# Editing a minibinder against MraZ

The target was the bacterial transcriptional regulator MraZ.

Target sequence: MFIGEYLHNLDSKRRLAVPAKFRKDLGKRAIITRGLDSCLFVYPLTEWEKVAKRLSELPTGQKDTRDFVRLFLAGAADVELDNLGRILIPDFLSEYAILKGEASIIGVFRRIEIWNKERWQTYRKEIERSTDKLAEKLGEIGAY

Starting binder sequence: SKVEDRKFFLKYMAEVMGDEFVVEDIIRKVERLKEKNPEHREEFEKLLERLRRILEKIRERNQ

In silico complex, binder last:
């Protein structure tokens, strides 16, 4: 299980240290994919197998399904943790997630997410503002 | 179009992730896209109906 938020730097070779608390559950090998909101998803192999199984069960007779399967798998990379617990982020994934120096690393139960730091802060502020507006609206109509 | 590309990607991500938190997050994203794109409102409502059924099926499995 992955929980928490960490801030690490990419080095000059696009290596990113996995937080020490995440390394046991992630294992030696992992799969990185394009995620939502221009972030990266990082899966332990056991969780990736579940995603891959559901992907393989999509109806491939449909062009849209084939296009999605190709796009999703082309955006995936198999990576290993080195002796310092770092992963090499492929260039095309670093470009997708706009990883420049600092990265926010987020535990989301069964996966890890890697975000551009500034984009993560912006996303958090948007969530916080939306939550405040919802609470305010519920208070106005007395829906508690 | 970019609206169609986002709908396409979000739909299939919801289908394959099998995770209540991911599907709920996708629902919120589609609701925001609907607000920002009123000319596509009906299309987004249809997608939301599908996403809610996916979420319901995930919740039933977890019970």
């Amino acid at each position: 299980m992955f929980i928490g938020e960490y801030l690490h730097n990419l080095d000059s070779k696009r290596r990113l240290a996995v937080p020490a608390k995440f390394r046991k559950d992630l294992g030696k090998r992992a799969i990185i994919t394009r995620g939502l909101d221009s972030c990266l998803f990082v899966y332990p192999l056991t969780e990736w197998e579940k995603v891959a199984k559901r992907l393989s069960e999509l109806p491939t007779g449909q062009k849209d399904t084939r296009d999605f399967v190709r796009l999703f798998l082309a955006g995936a990379a198999d990576v290993e943790l080195d002796n310092l617990g770092r992963i090499l982020i492929p260039d095309f994934l670093s470009e997708y997630a706009i990883l420049k120096g600092e990265a926010s690393i987020i535990g989301v139960f069964r996966r890890i997410e890697i975000w551009n730091k500034e984009r993560w802060q912006t996303y958090r502020k948007e969530i916080e503002r939306s939550t405040d507006k919802l609470a305010e609206k519920l208070g106005e109509i007395g829906a508690y | 179009s970019k609206v169609e590309d986002r709908k396409f990607f979000l739909k299939y991500m919801a289908e394959v992730m099998g995770d209540e938190f991911v599907v709920e997050d996708i629902i919120r994203k589609v609701e925001r896209l609907k607000e920002k794109n009123p000319e596509h409102r009906e299309e987004f409502e249809k997608l939301l109906e599908r996403l809610r059924r996916i979420l319901e099926k995930i919740r039933e499995r977890n019970q």

Nothing was measured at the bench: all structures and outcomes here were computer predictions.

## Design 1

Histidine in place of the binder's Met17, with leucine in place of Val22, was expected to enhance affinity. His17 kept methionine's contacts with target Phe41, Tyr43 and Arg54, adding a hydrogen bond to Tyr43 and packing against Phe72. Val22 had only grazed the target, whereas the longer leucine reached its Leu36 and Phe41. Either edit could have helped, and both entered the current lead.

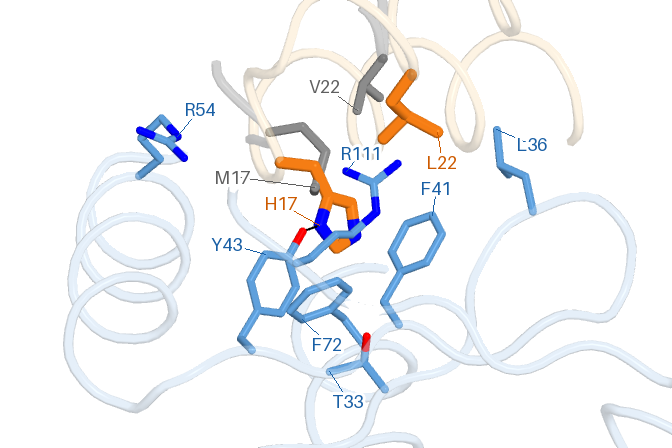
His17 and Leu22 near target Leu36, Phe41, Tyr43 and Phe72, with old side chains gray, new ones orange and target residues blue. Here and below, any dashes link polar atoms that lie close in one sampled model; the description keeps to bonds found in a majority of the models.

## Design 2

With phenylalanine in place of Met13, tryptophan in place of Glu15 and tyrosine in place of Gly18, the binder was far less likely to bind, by the model. No reliable pose emerged. Flexible Met13 had fitted against target Leu36, Phe68 and Phe72, where a rigid ring may have been awkward.

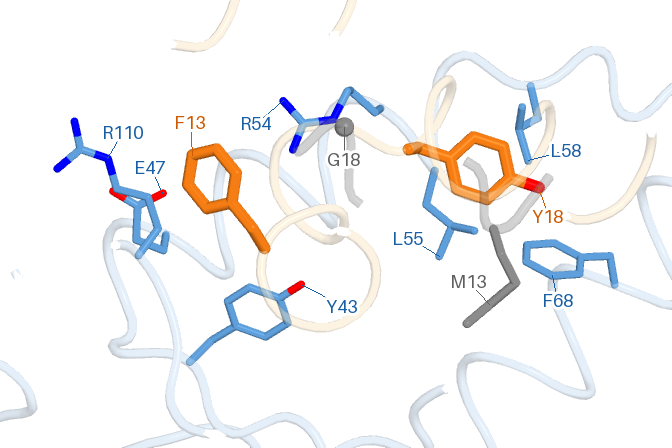
Phe13 and Tyr18 overlaid on the earlier pose, with target Tyr43, Arg54 and Phe68.

## Design 3

Serine in place of Glu4 and threonine in place of Phe21 were expected to reduce affinity. Glu4 had lacked a steady partner, while Phe21 had rested against target Val108 and Phe109. The new complex was too uncertain to reveal a cause.

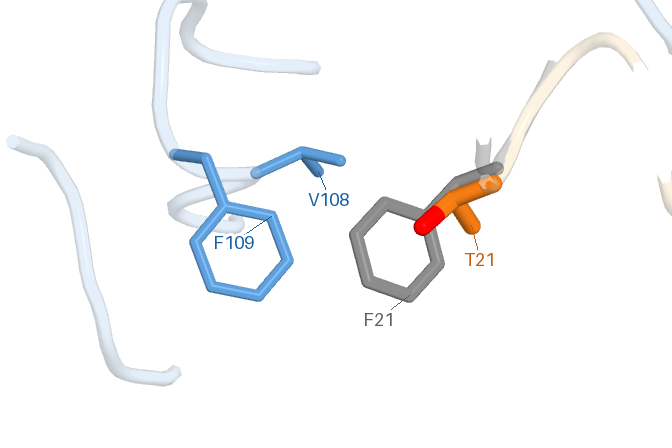
Threonine in place of Phe21, beside target Val108 and Phe109.

## Design 4

Threonine in place of Phe21, now with alanine in place of Val23, made binding far less likely, by the model. The binder could not be placed reliably. Val23 had made no lasting target contact, so any harm from shortening it was presumably indirect.

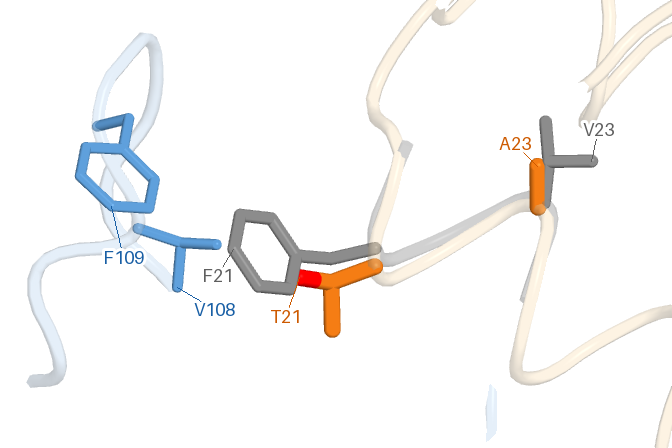
Thr21 and Ala23 overlaid on the earlier pose, with target Val108 and Phe109.

## Design 5

Isoleucine in place of Phe9, aspartate in place of Glu15 and tryptophan in place of Phe21 were expected to reduce affinity sharply. The old rings had met target Phe68, Val108 and Phe109. Reshaping both may have spoiled the fit, but no dependable pose confirmed this.

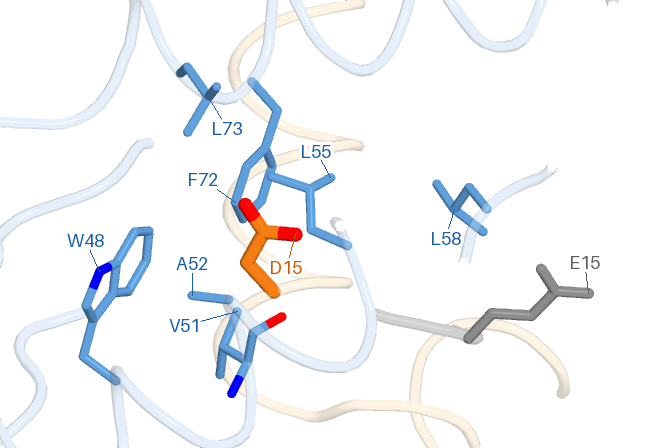
Asp15 overlaid on the earlier pose, with target Val51, Leu55 and Leu58.

## Design 6

Asparagine in place of Tyr12 and valine in place of Leu22 left expected affinity about the same, and the current lead stood. Asn12 kept target Phe68 but lost Leu58 and Thr65, including the hydrogen bond to Thr65. Binder residues 13 and 22 both lost target Leu36. These contacts were apparently dispensable here, or the edits offset each other.

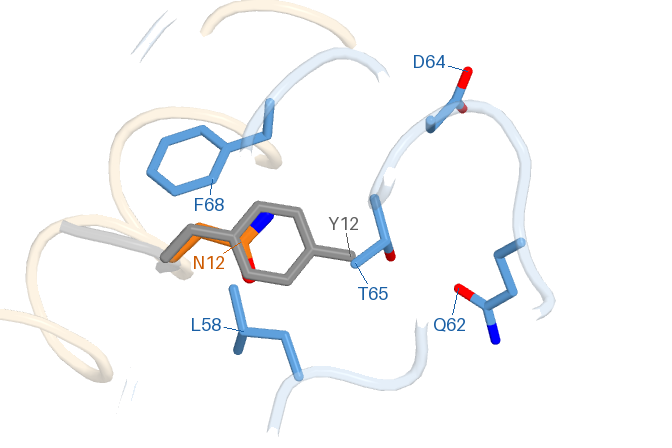
Asparagine in place of Tyr12, near target Leu58, Thr65 and Phe68.

## Design 7

A design with asparagine in place of Tyr12, phenylalanine in place of His17 and threonine in place of Phe21 was less likely to bind, by the model. Phe17 reached target Thr33 and Val51 but lost the hydrogen bonds to Tyr43 and Arg54. Asn12 retained only target Phe68, and Thr21 merely brushed Phe109. The extra packing seemingly failed to cover the losses.

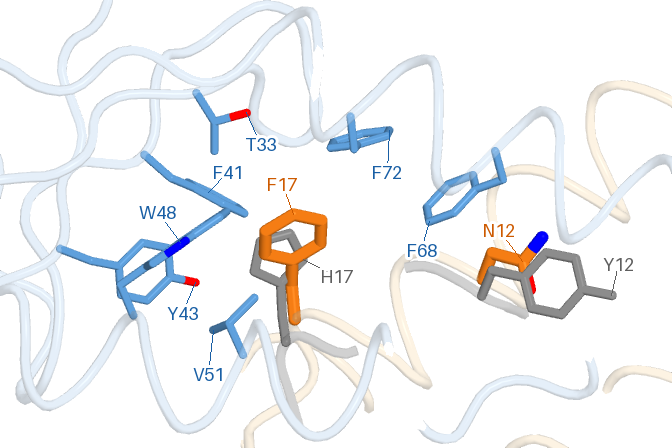
Phe17 and Asn12 among target Phe41, Tyr43, Val51 and Phe68.

## Design 8

Lysine in place of Tyr12 and isoleucine in place of Lys29 were expected to reduce affinity greatly. The pose became uncertain. Isoleucine could not keep Lys29's salt bridge to target Asp37, and Lys12 brought charge where tyrosine had met the target's nonpolar Leu58 and Phe68. Either could have been costly.

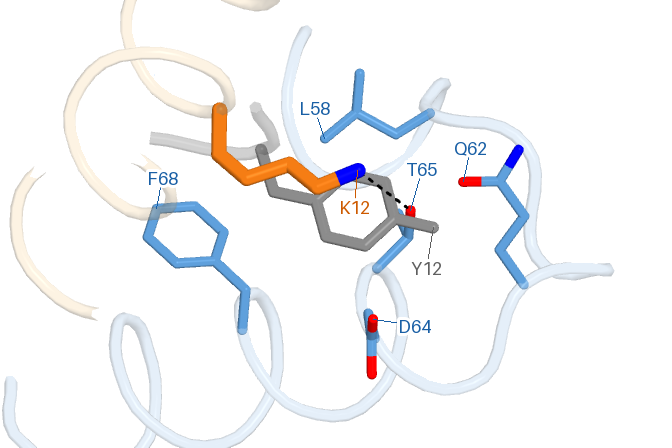
Lysine in place of Tyr12, near target Leu58, Asp64 and Phe68.

## Design 9

Given leucine in place of Phe8, asparagine in place of His17 and glutamate in place of Asp19, the model found binding far less likely. Previously, Phe8 had touched target Asp64, His17 had nestled among the target's aromatic rings, and Asp19 had paired with its Arg111. Without a credible pose, the cause remained open.

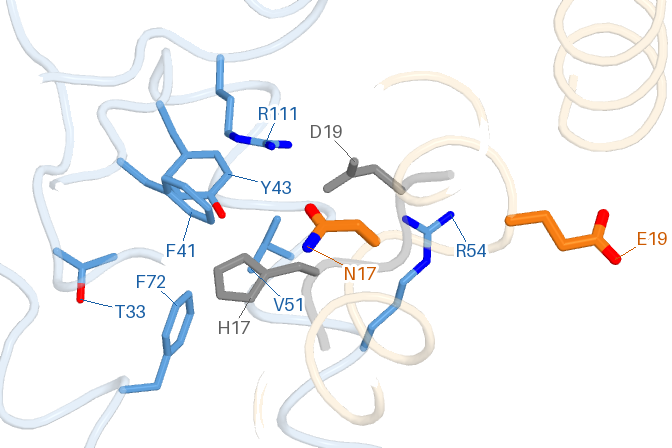
Asn17 and Glu19 near target Phe41, Tyr43 and Arg111.

## Design 10

Tryptophan in place of Met13 and aspartate in place of Val16 were expected to reduce affinity steeply. Val16 had lain against target Leu55, Leu58, Phe68 and Phe72. Burying a charge there, beside a bulky new ring, was probably unfavorable, though the binder's placement was unresolved.

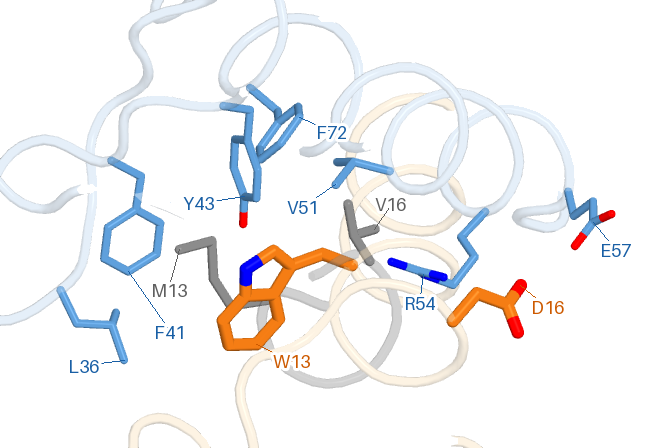
Asp16 and Trp13 overlaid on the earlier pose, with target Leu36, Arg54 and Phe72.

## Design 11

With alanine in place of Asp5 and asparagine in place of Tyr12, binding was more likely, by the model. Position 5 had no steady target contact before or after, and Asn12 again kept only target Phe68, so contacts did not explain the gain. Alanine may have steadied the first helix. This became the current lead.

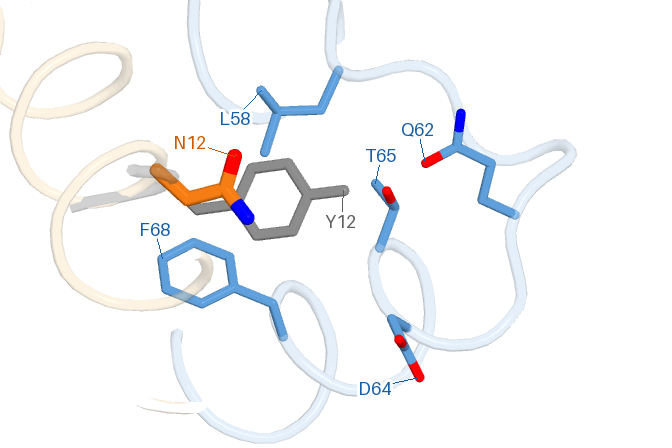
Asparagine in place of Tyr12, beside target Leu58, Thr65 and Phe68.

## Design 12

Arginine in place of Met13, isoleucine in place of Val16 and methionine in place of Lys29 were expected to reduce affinity markedly. No convincing complex formed. Plausible causes included charge facing the target's nonpolar Leu36, Phe68 and Phe72, crowding near its Leu55, and removal of the salt bridge to its Asp37.

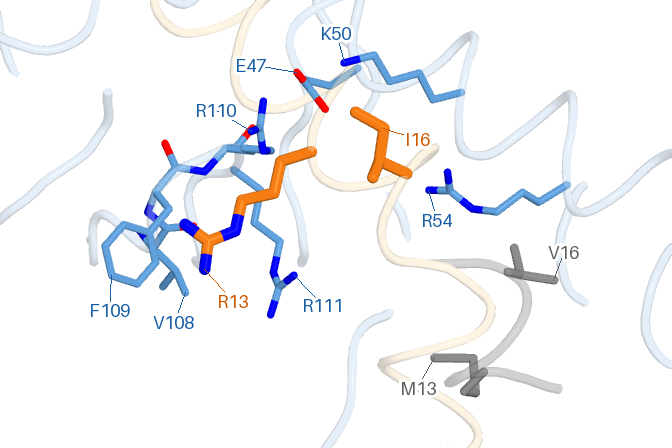
Ile16 and Arg13 overlaid on the earlier pose, with target Arg54, Phe109 and Arg111.

## Design 13

Phenylalanine in place of Gly18 and valine in place of Leu22 left the design far less likely to bind, by the model. Gly18, in a loop, had skimmed target Arg54, while Leu22 had contacted target Leu36 and Phe41. Valine had been tolerated earlier, and the uncertain pose left this drop unexplained.

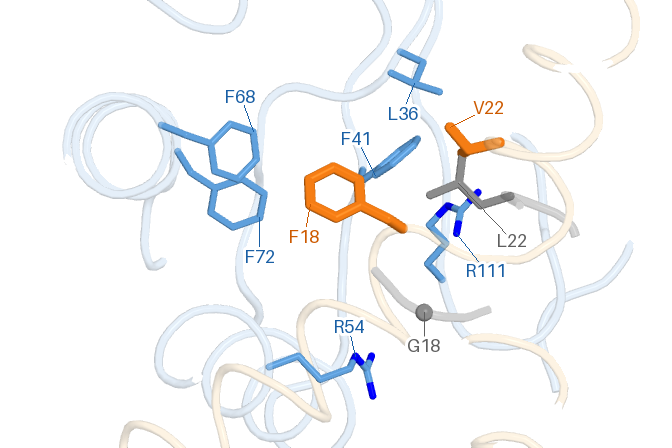
Val22 and Phe18 overlaid on the earlier pose, with target Leu36, Phe41 and Arg54.

## Design 14

Tyrosine in place of Phe9, with phenylalanine in place of Gly18, was expected to reduce affinity greatly. Phe9 had leaned on target Leu36 and Phe68, nonpolar neighbors that may have suited a hydroxyl poorly. No trustworthy pose was available to check this.

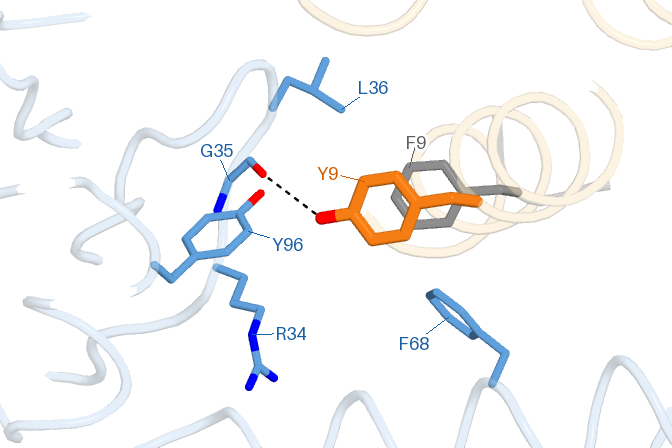
Tyrosine in place of Phe9, near target Leu36 and Phe68.

## Design 15

Threonine in place of Arg6, isoleucine in place of Glu15 and glutamate in place of Arg50 were expected to enhance affinity. Glu15 had hardly reached target Arg54 and Leu58, whereas Ile15 made a backbone hydrogen bond with Arg54. Binder positions 6 and 50 had no steady target contacts but might have acted through the fold. All three edits joined the current lead.

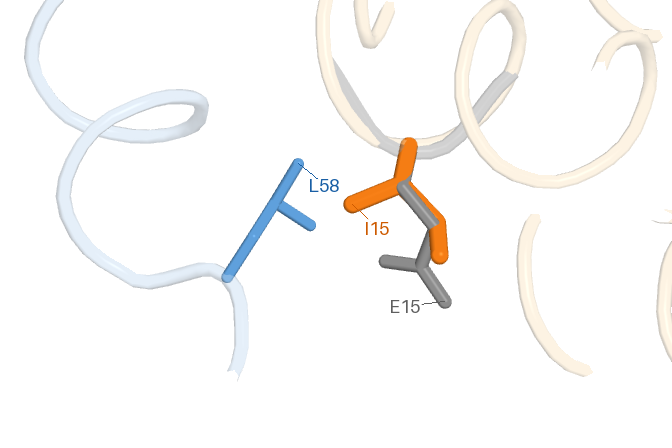
Isoleucine in place of Glu15, beside target Leu58.

## Design 16

With tyrosine in place of Phe9 and glutamate in place of His17, binding became far less likely, by the model. Tyr9 lost target Leu36, Glu17 lost target Phe72, and binder Ile15 lost its hydrogen bond. Glu17 still hydrogen-bonded to target Tyr43, but a carboxylate among aromatic rings probably paid heavily for shedding water.

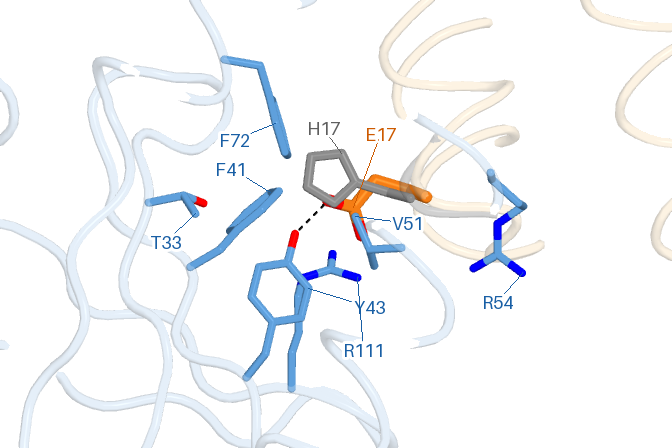
Glutamate in place of His17, among target Phe41, Tyr43 and Phe72.

## Design 17

Phenylalanine in place of Gly18 and threonine in place of Phe21 were expected to enhance affinity, and entered the current lead. Phe18 lay against target Arg54, which glycine had scarcely touched, and Thr21 kept target Val108 while releasing Phe109. Binder Val16 gained target Val51, though Ile15 lost its hydrogen bond. Both edits had previously appeared only in poorer designs, so perhaps adding one ring worked best with the other removed.

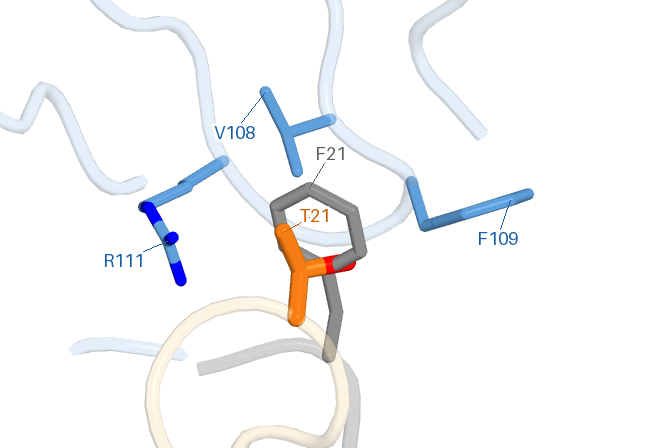
Threonine in place of Phe21, near target Val108, Phe109 and Arg111.

## Design 18

Alanine in place of Phe8 and phenylalanine in place of His17 made binding less likely, by the model. The small Ala8 lost target Thr65. Phe17 gained target Val51 and a backbone hydrogen bond with Arg54, but its ring could not hydrogen-bond to Tyr43. Binder Phe9 and Met13 also lost some packing, which may have contributed.

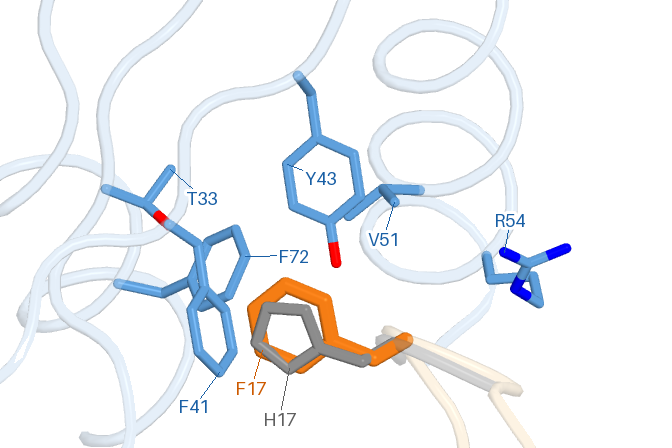
Phenylalanine in place of His17, among target Phe41, Tyr43, Val51 and Phe72.

## Design 19

Methionine in place of Val16 and isoleucine in place of His17 were expected to reduce affinity sharply. The pose was unreliable. Methionine may have been too long for valine's site among target Val51, Leu55, Leu58 and Phe72, and isoleucine offered target Tyr43 no polar side chain.

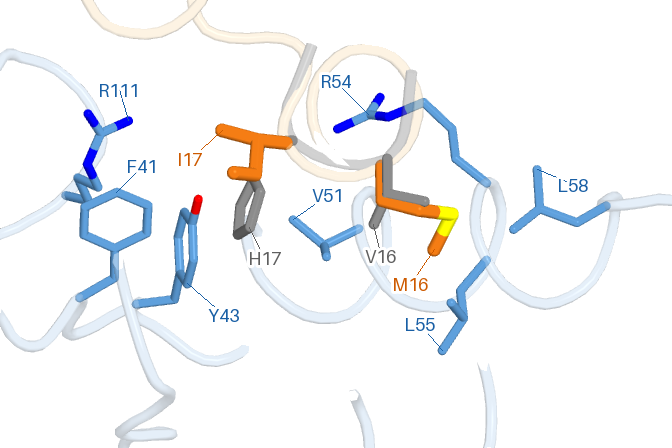
Met16 and Ile17 overlaid on the earlier pose, with target Tyr43, Val51 and Leu55.

## What MraZ wanted from a binder

Design 17 was the best overall and, by the model, far more likely to bind than the start. It carried the edits of designs 1, 11, 15 and 17.

Final binder sequence: SKVEATKFFLKNMAIVHFDETLVEDIIRKVERLKEKNPEHREEFEKLLEELRRILEKIRERNQ

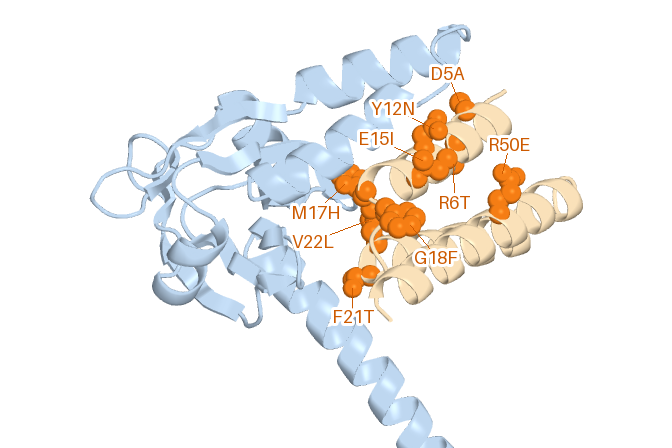
The final complex, with the target pale blue, the binder pale orange and side chains changed from the start as orange spheres.

The predictions favored a nonpolar face on the binder's first helix, with Phe9, flexible Met13 and compact Val16 covering target Leu36, Val51, Leu55, Leu58, Phe68 and Phe72. At position 17 they favored histidine, which combined aromatic packing with a hydrogen bond to target Tyr43. From the second helix, Leu22 and Ile26 added nonpolar cover on target Leu36.

Around this core, the favored design kept Phe8 against target Asp64 and Thr65, and salt bridges from Asp19 to target Arg111 and from Lys29 to target Asp37. A small polar residue sufficed at binder position 12, and Phe18 was favored only alongside Thr21.

The predictions disfavored designs with charge or extra bulk at binder positions 13 and 16, tyrosine at 9, or replacements for His17 or Lys29. Because edits always came in groups, each of these preferences remained an inference.